# Fitting a nanobody to the strands of a DUF1508 protein

An exposed β-sheet poses an awkward chemical problem. Nonpolar side chains lie beside charges, hydroxyls and backbone groups, so a binder must cover the greasy parts without stranding polar atoms away from water. Here, such a surface belonged to a DUF1508 domain-containing protein from a Gammaproteobacteria bacterium, and the binder was a 118-residue nanobody.

Target sequence: MNQKRAVEHYKDHELIFTAIPDKDGWRYTISIVTHKGDNSAVHSEQSDKAFGSDTLALQAAASHARQLVDENTSQ

Starting nanobody: QVQLQESGGGLVQAGGSLRLSCAGSGRTSDIMYEAWFRQAPGKEREFVSSIVVDVDSKVYRDSVKGRFTIARDNAANAVYLQMNSLKPEDTAVYYCAALLEGETYLYWGQGTQVTVSS

Co-folded model of the target and the binder:
Amino acid sequence: MNQKRAVEHYKDHELIFTAIPDKDGWRYTISIVTHKGDNSAVHSEQSDKAFGSDTLALQAAASHARQLVDENTSQ
Amino acid sequence: QVQLQESGGGLVQAGGSLRLSCAGSGRTSDIMYEAWFRQAPGKEREFVSSIVVDVDSKVYRDSVKGRFTIARDNAANAVYLQMNSLKPEDTAVYYCAALLEGETYLYWGQGTQVTVSS
């Protein structure tokens, strides 16, 4: 089984998603690249649960990553 | 470790084209994401375009969409930025960056100068 990736630009962040096959379905990882002046920072997370498809995992990853960016930037 | 080297910069008239290349060496099999950034004098470095390695998923900043195209040659471990319809506002040092799986920082190239004259 092949992992799947996608990238999205959101509010001066690059959101990088990877759906990884697992024996119980698909899990995701996210990497959020934040650009602040000449500095860049990377935050990474992975899901605790499996999803029924790579599409569902990527959709969940995107929703979670956007939420993290919104929570961080609303401060 | 990964080393990145940009090339293809230069002086071009407005409306012209350039193609930038970023050659990678070292642990290139672990690269999952590559991007182009640029920095004009006195300004902050800004995002231009990005691509993920496994699929044709690409992002462009709005001001370059339709003019710039990012592409990756996996066999050569290289990423390209085709820049068409260049404007003086595109004048900057262009940097290539890469993120490796499992790492929390970007690797950066040395930069290549692009100058667009009116």
């Amino acid at each position: 089984m092949n992992q799947k990736r996608a990238v999205e630009h959101y509010k001066d962040h690059e959101l990088i998603f990877t759906a990884i096959p697992d024996k119980d379905g698909w899990r995701y990882t996210i990497s959020i690249v934040t650009h602040k002046g000449d500095n860049s920072a990377v935050h990474s997370e992975q899901s605790d649960k499996a999803f029924g498809s790579d599409t569902l995992a990527l959709q969940a990853a995107a929703s979670h990553a956007r939420q993290l960016v919104d929570e961080n930037t609303s401060q | 470790q990964v080393q990145l080297q940009e090339s293809g910069g230069g002086l071009v008239q407005a409306g012209g084209s350039l193609r930038l290349s970023c050659a990678g060496s070292g642990r290139t099999s672990d690269i999952m994401y590559e991007a182009w950034f640029r920095q004009a004098p006195g300004k902050e470095r800004e995002f231009v375009s990005s691509i993920v390695v496994d699929v044709d998923s690409k992002v462009y900043r709005d001001s370059v969409k339709g003019r710039f195209t990012i592409a990756r040659d996996n066999a050569a471990n290289a990423v390209y930025l085709q820049m068409n319809s260049l404007k003086p506002e595109d004048t900057a040092v262009y940097y290539c960056a890469a993120l490796l799986e499992g790492e929390t920082y970007l690797y950066w190239g040395q930069g290549t100068q692009v100058t667009v004259s009116s």

All structures and binding outcomes were computational predictions, and none was measured. Numbering runs sequentially along each chain, without an antibody scheme. Each candidate carried one substitution and was compared with the incumbent, the best design up to that point.

## CDR1 and CDR3 against the strands

The first candidate carried M32I in CDR1, where methionine rested against target R5 and I16. I'd call it a predicted winner for binding, and it became the incumbent. Isoleucine kept only R5, while CDR2 gained contacts with target R5, V7 and I16. Binder Y33, F37 and Q39 lost their respective contacts with target E14, H35 and D38. The shorter, stiffer side chain may have let the nanobody settle differently.

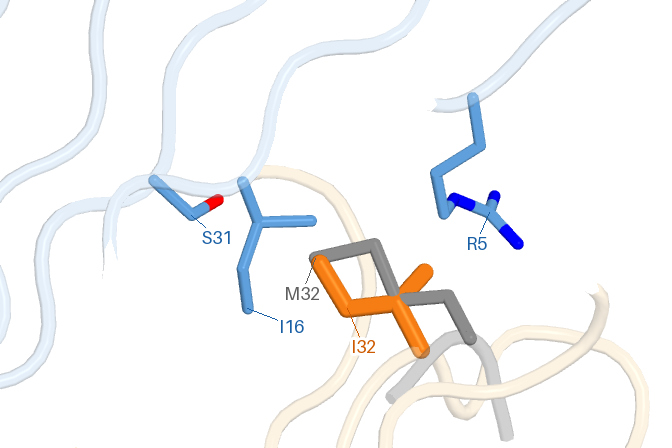
M32I is shown with the old side chain in gray, the new one in orange, and target R5, I16 and S31 in blue. Each close-up shows one of several predicted models, with close polar atoms joined by dashes; the text counts only contacts that most of the models share.

In CDR3, T104S replaced a threonine that only grazed target V42 and S44. It made predicted binding stronger and was kept. Serine hydrogen-bonded to the backbone of target S44, and binder E101 gained packing against target T18. Removing threonine's methyl group may have eased the loop's fit, so the new bond was not necessarily the cause.

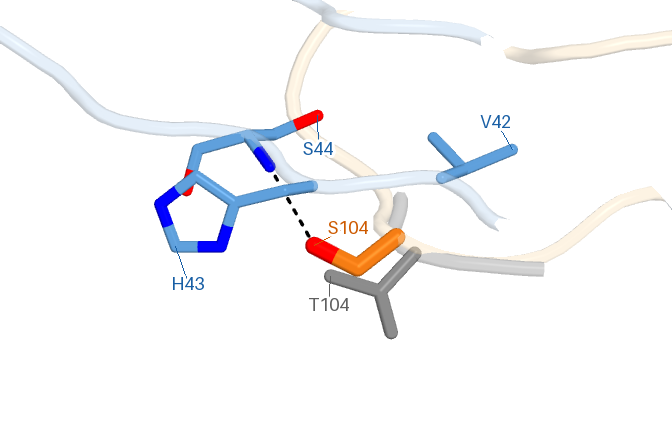
T104S is shown with target V42, H43 and S44.

## The surface around target I16 and E14

V52I enlarged a CDR2 valine that lay against target R5, V7 and I16. With this substitution, affinity was expected to hold steady, and the incumbent stayed. Isoleucine touched the same residues. Like valine, it branches at the β-carbon, and it apparently preserved the fit without adding anything useful.

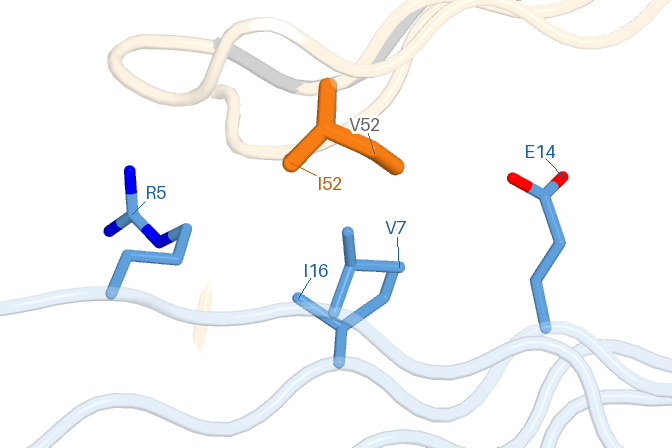
V52I is shown with target R5, V7, E14 and I16.

Further along CDR2, V59L lengthened a side chain that just brushed target H9 and E14. The modeled complex suggested no real change in binding, so valine remained. Leucine leaned on target E14, and binder Y33 regained its hydrogen bond to that glutamate. Partly shielding a charge from water may have offset the added contact.

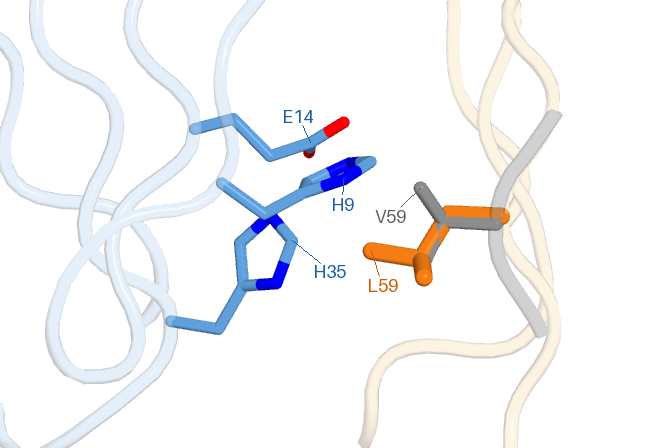
V59L is shown with target H9, E14 and H35.

L99F put an aromatic ring in CDR3, where leucine sat against target V42. The incumbent was predicted to remain the better binder. Phenylalanine reached target I16, S31 and V33 as well as V42, but binder L106 lost its hold on V42. The ring may have crowded its neighbor, a reminder that touching more residues need not mean fitting better.

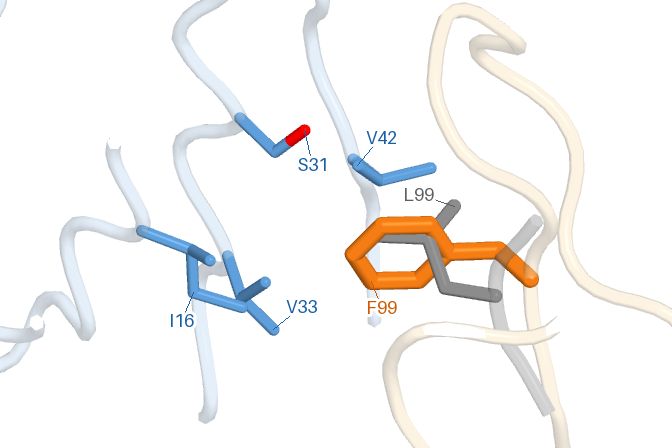
L99F is shown with target I16, S31, V33 and V42.

I32M restored the original CDR1 residue in place of the isoleucine lying against target R5. I'd judge it a loser for predicted binding, and isoleucine stayed. Methionine now touched target I16 instead, and binder E101 lost its packing against target T29. Both comparisons at this position thus favored isoleucine, perhaps because a flexible methionine positioned the surrounding loops less well.

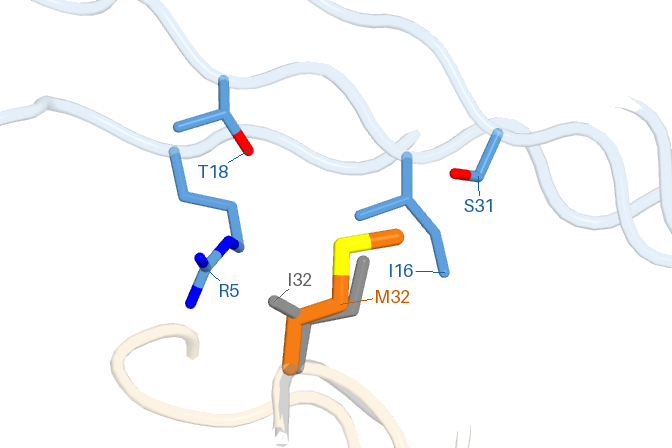
I32M is shown with target R5, I16, T18 and S31.

## Backbone contacts at target R5 and S44

V53Q introduced an amide at a CDR2 position whose backbone hydrogen-bonded to target R5. It made computed binding essentially no different and was set aside. Glutamine kept the same bond, presumably because a main-chain interaction asks little of the side chain.

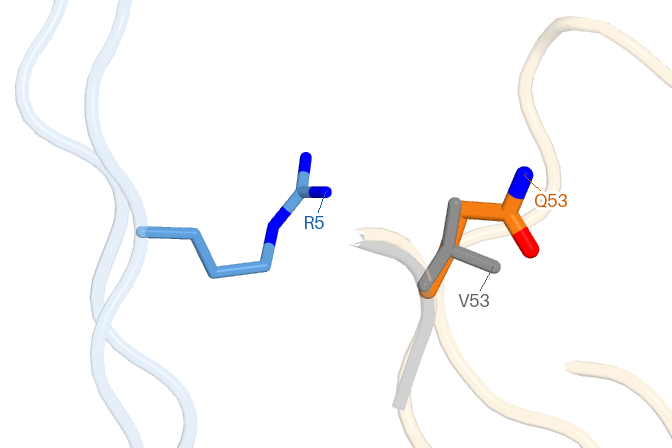
V53Q is shown with target R5.

E103R reversed a charge in CDR3, where the glutamate's backbone bonded to target S44. A binder carrying it was expected to have about the same affinity, so glutamate remained. Arginine preserved the backbone bond, which suggested that neither charge was doing much at the interface.

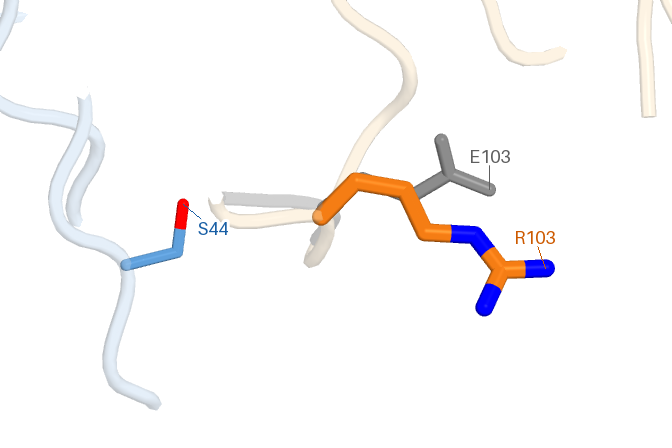
E103R is shown with target S44.

## Where polar and nonpolar groups meet

Y33G removed a CDR1 tyrosine side chain that lay across target E14, I16 and V33 and hydrogen-bonded to target H35. The modeled complex suggested much looser binding, and the candidate was dropped. Glycine made no lasting contact, and binder E101 lost both its salt bridge to target R5 and its contacts with target T18. Effects reaching into CDR3 implied that the tyrosine helped seat the whole nanobody.

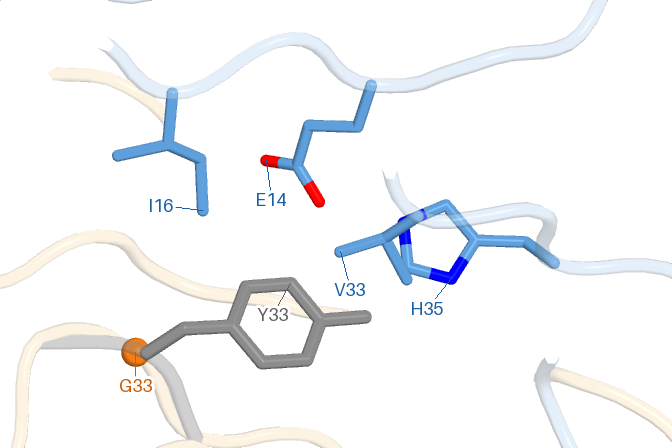
Y33G is shown with target E14, I16, V33 and H35.

S57W placed a bulky indole in CDR2, where serine touched target V7. The candidate was predicted only to match the incumbent and was not adopted. Tryptophan spread over target V7, E8 and H9 and hydrogen-bonded to target E14, which binder V59 now also pressed against. The cost of displacing water from this largely polar patch may have canceled the gain.

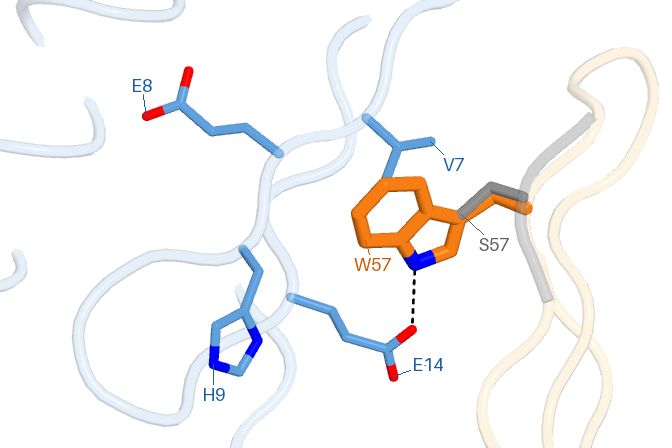
S57W is shown with target V7, E8, H9 and E14.

L106Y exchanged a CDR3 leucine that rested on target V42. I'd call it neutral for predicted binding, and leucine stayed. Tyrosine retained V42 and added packing and a hydrogen bond with target S40, while binder S50 lost its bond to target E14. One polar interaction seemed to have been traded for another.

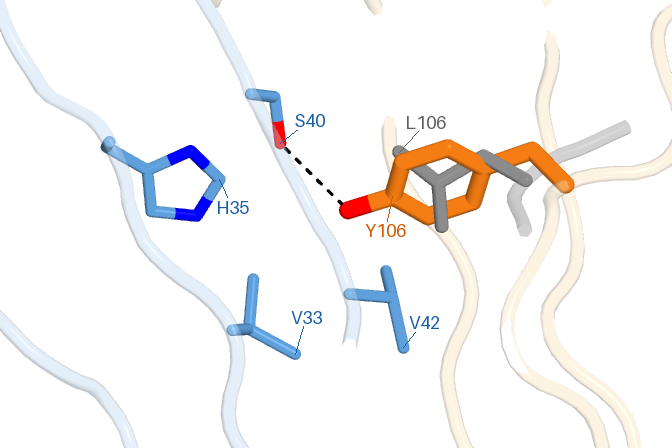
L106Y is shown with target V33, H35, S40 and V42.

E101L removed a CDR3 charge. The glutamate formed a salt bridge with target R5, and it both lay against and hydrogen-bonded to target T18 and T29. The substitution made predicted binding stronger, giving a new incumbent. Leucine kept the packing on both threonines without the polar bonds, and the backbone bond to target S44 passed from binder E103 to G102. Threonine offers a methyl group as well as a hydroxyl, so leucine may have covered this patch without the cost of dehydrating a carboxylate.

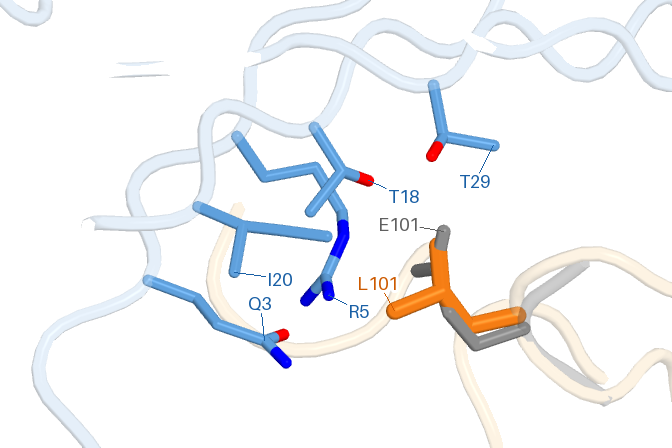
E101L is shown with target Q3, R5, T18, I20 and T29.

Y33V revisited the CDR1 tyrosine, which now contacted target I16 and V33 and bonded to target H35. With valine there, affinity was expected to fall, so tyrosine was retained. Valine scarcely reached target I16, and binder F37, S50 and G102 lost their respective contacts with target S40, E14 and S44. Nonpolar character alone appeared insufficient without tyrosine's reach or hydroxyl.

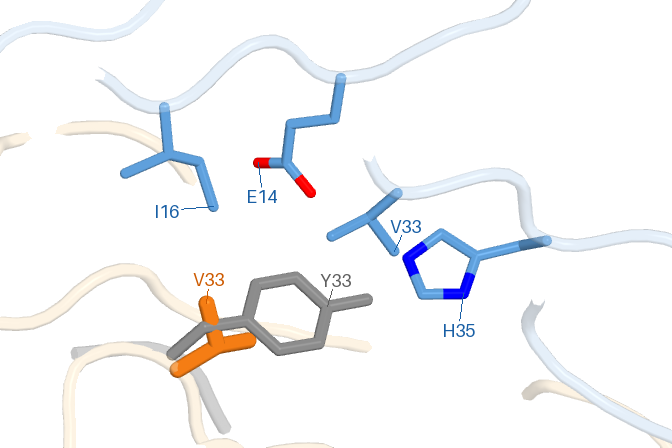
Binder substitution Y33V is shown with target E14, I16, V33 and H35.

## The CDR2 face and the CDR3 edge

V52L changed the branching of the CDR2 residue nestled among target R5, V7 and I16. The modeled complex suggested far looser binding, and valine stayed. Leucine kept V7 and I16 but lost R5, while binder V55 and S57 both came away from target V7. Since the equally large isoleucine had been tolerated in an earlier incumbent, shape was a likelier cause than size.

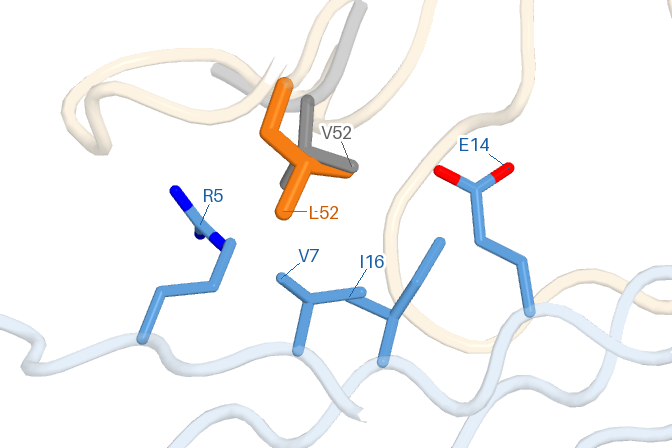
V52L is shown with target R5, V7, E14 and I16.

S104G removed the CDR3 serine that hydrogen-bonded to the backbone of target S44. The incumbent was predicted to be matched as a binder, and it kept its place. Glycine only skimmed target V42 and S44. The bond therefore looked dispensable in this background, and serine's earlier advantage may have come from shedding threonine's bulk.

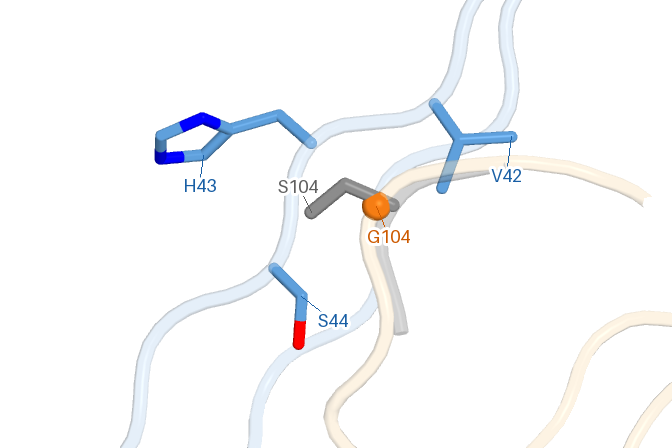
S104G is shown with target V42, H43 and S44.

V53L placed a larger nonpolar residue at the CDR2 position that bonded to target R5 through its backbone. I'd rate it neutral for predicted binding, and it was not carried forward. The bond persisted, as it had with glutamine, again suggesting that the side chain mattered little here.

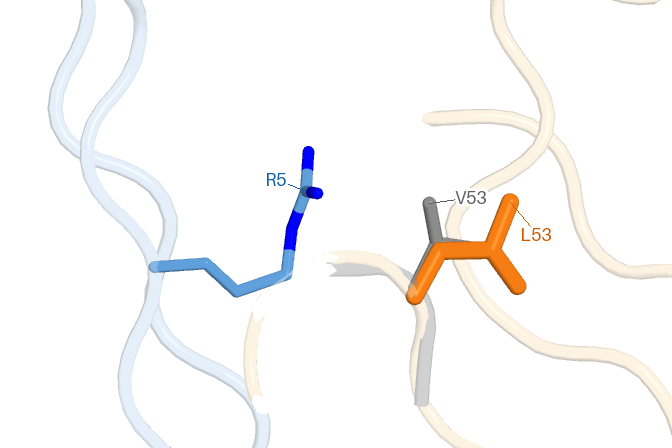
V53L is shown with target R5.

S50G removed a small CDR2 side chain that hydrogen-bonded to target E14. It made computed binding much weaker, and the incumbent stood. Glycine had no stable contact. Binder Y33 left target V33 and H35 for V7, binder F37 moved from target S40 to H35, and binder Q39 bonded to target D38. This rearrangement suggested that serine helped set the binding orientation. Its bond alone could not explain the result, since L106Y had lost that bond without a predicted penalty, so glycine's flexibility may also have contributed.

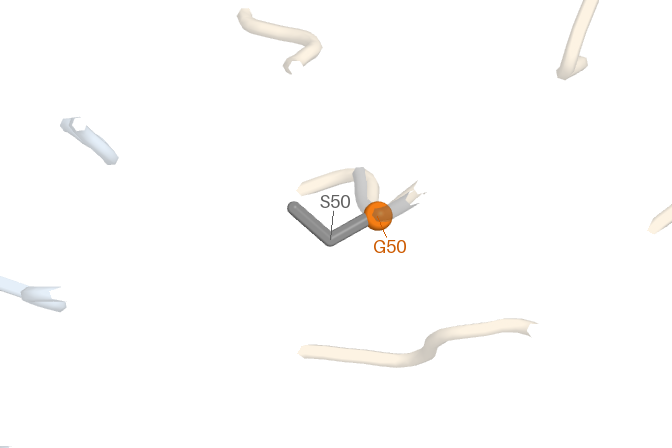
S50G is shown with the old binder laid onto the new pose and no target residue close enough to be drawn.

## The assembled interface

The best design overall carried M32I+T104S+E101L. It was predicted to bind far better than the starting nanobody, and its interface was modeled with confidence.

Final nanobody: QVQLQESGGGLVQAGGSLRLSCAGSGRTSDIIYEAWFRQAPGKEREFVSSIVVDVDSKVYRDSVKGRFTIARDNAANAVYLQMNSLKPEDTAVYYCAALLLGESYLYWGQGTQVTVSS

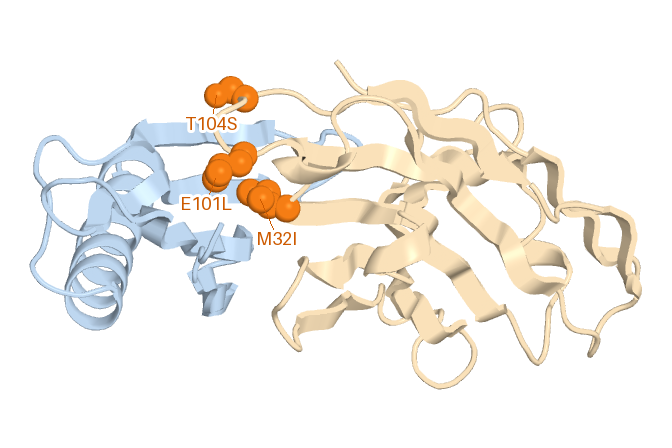
The whole final complex is shown with the target in pale blue, the binder in pale orange, and the side chains changed by M32I+T104S+E101L as orange spheres.

The predictions favored a binder anchored by tyrosine at 33, spanning target I16, V33 and H35, together with serine at 50 facing target E14 and a β-branched residue at 52 among target R5, V7 and I16. Around these, they preferred isoleucine to methionine at 32, leucine to glutamate at 101 over target T18 and T29, and a small, unbranched residue at 104 beside target S44. Binder positions 53 and 103 tolerated the side chains tried, while larger residues at 57, 59 and 106 added contacts without improving predicted binding. The changes to avoid in the binder were shrinking Y33, placing glycine at 50, shifting the branch point at 52 and putting phenylalanine at 99.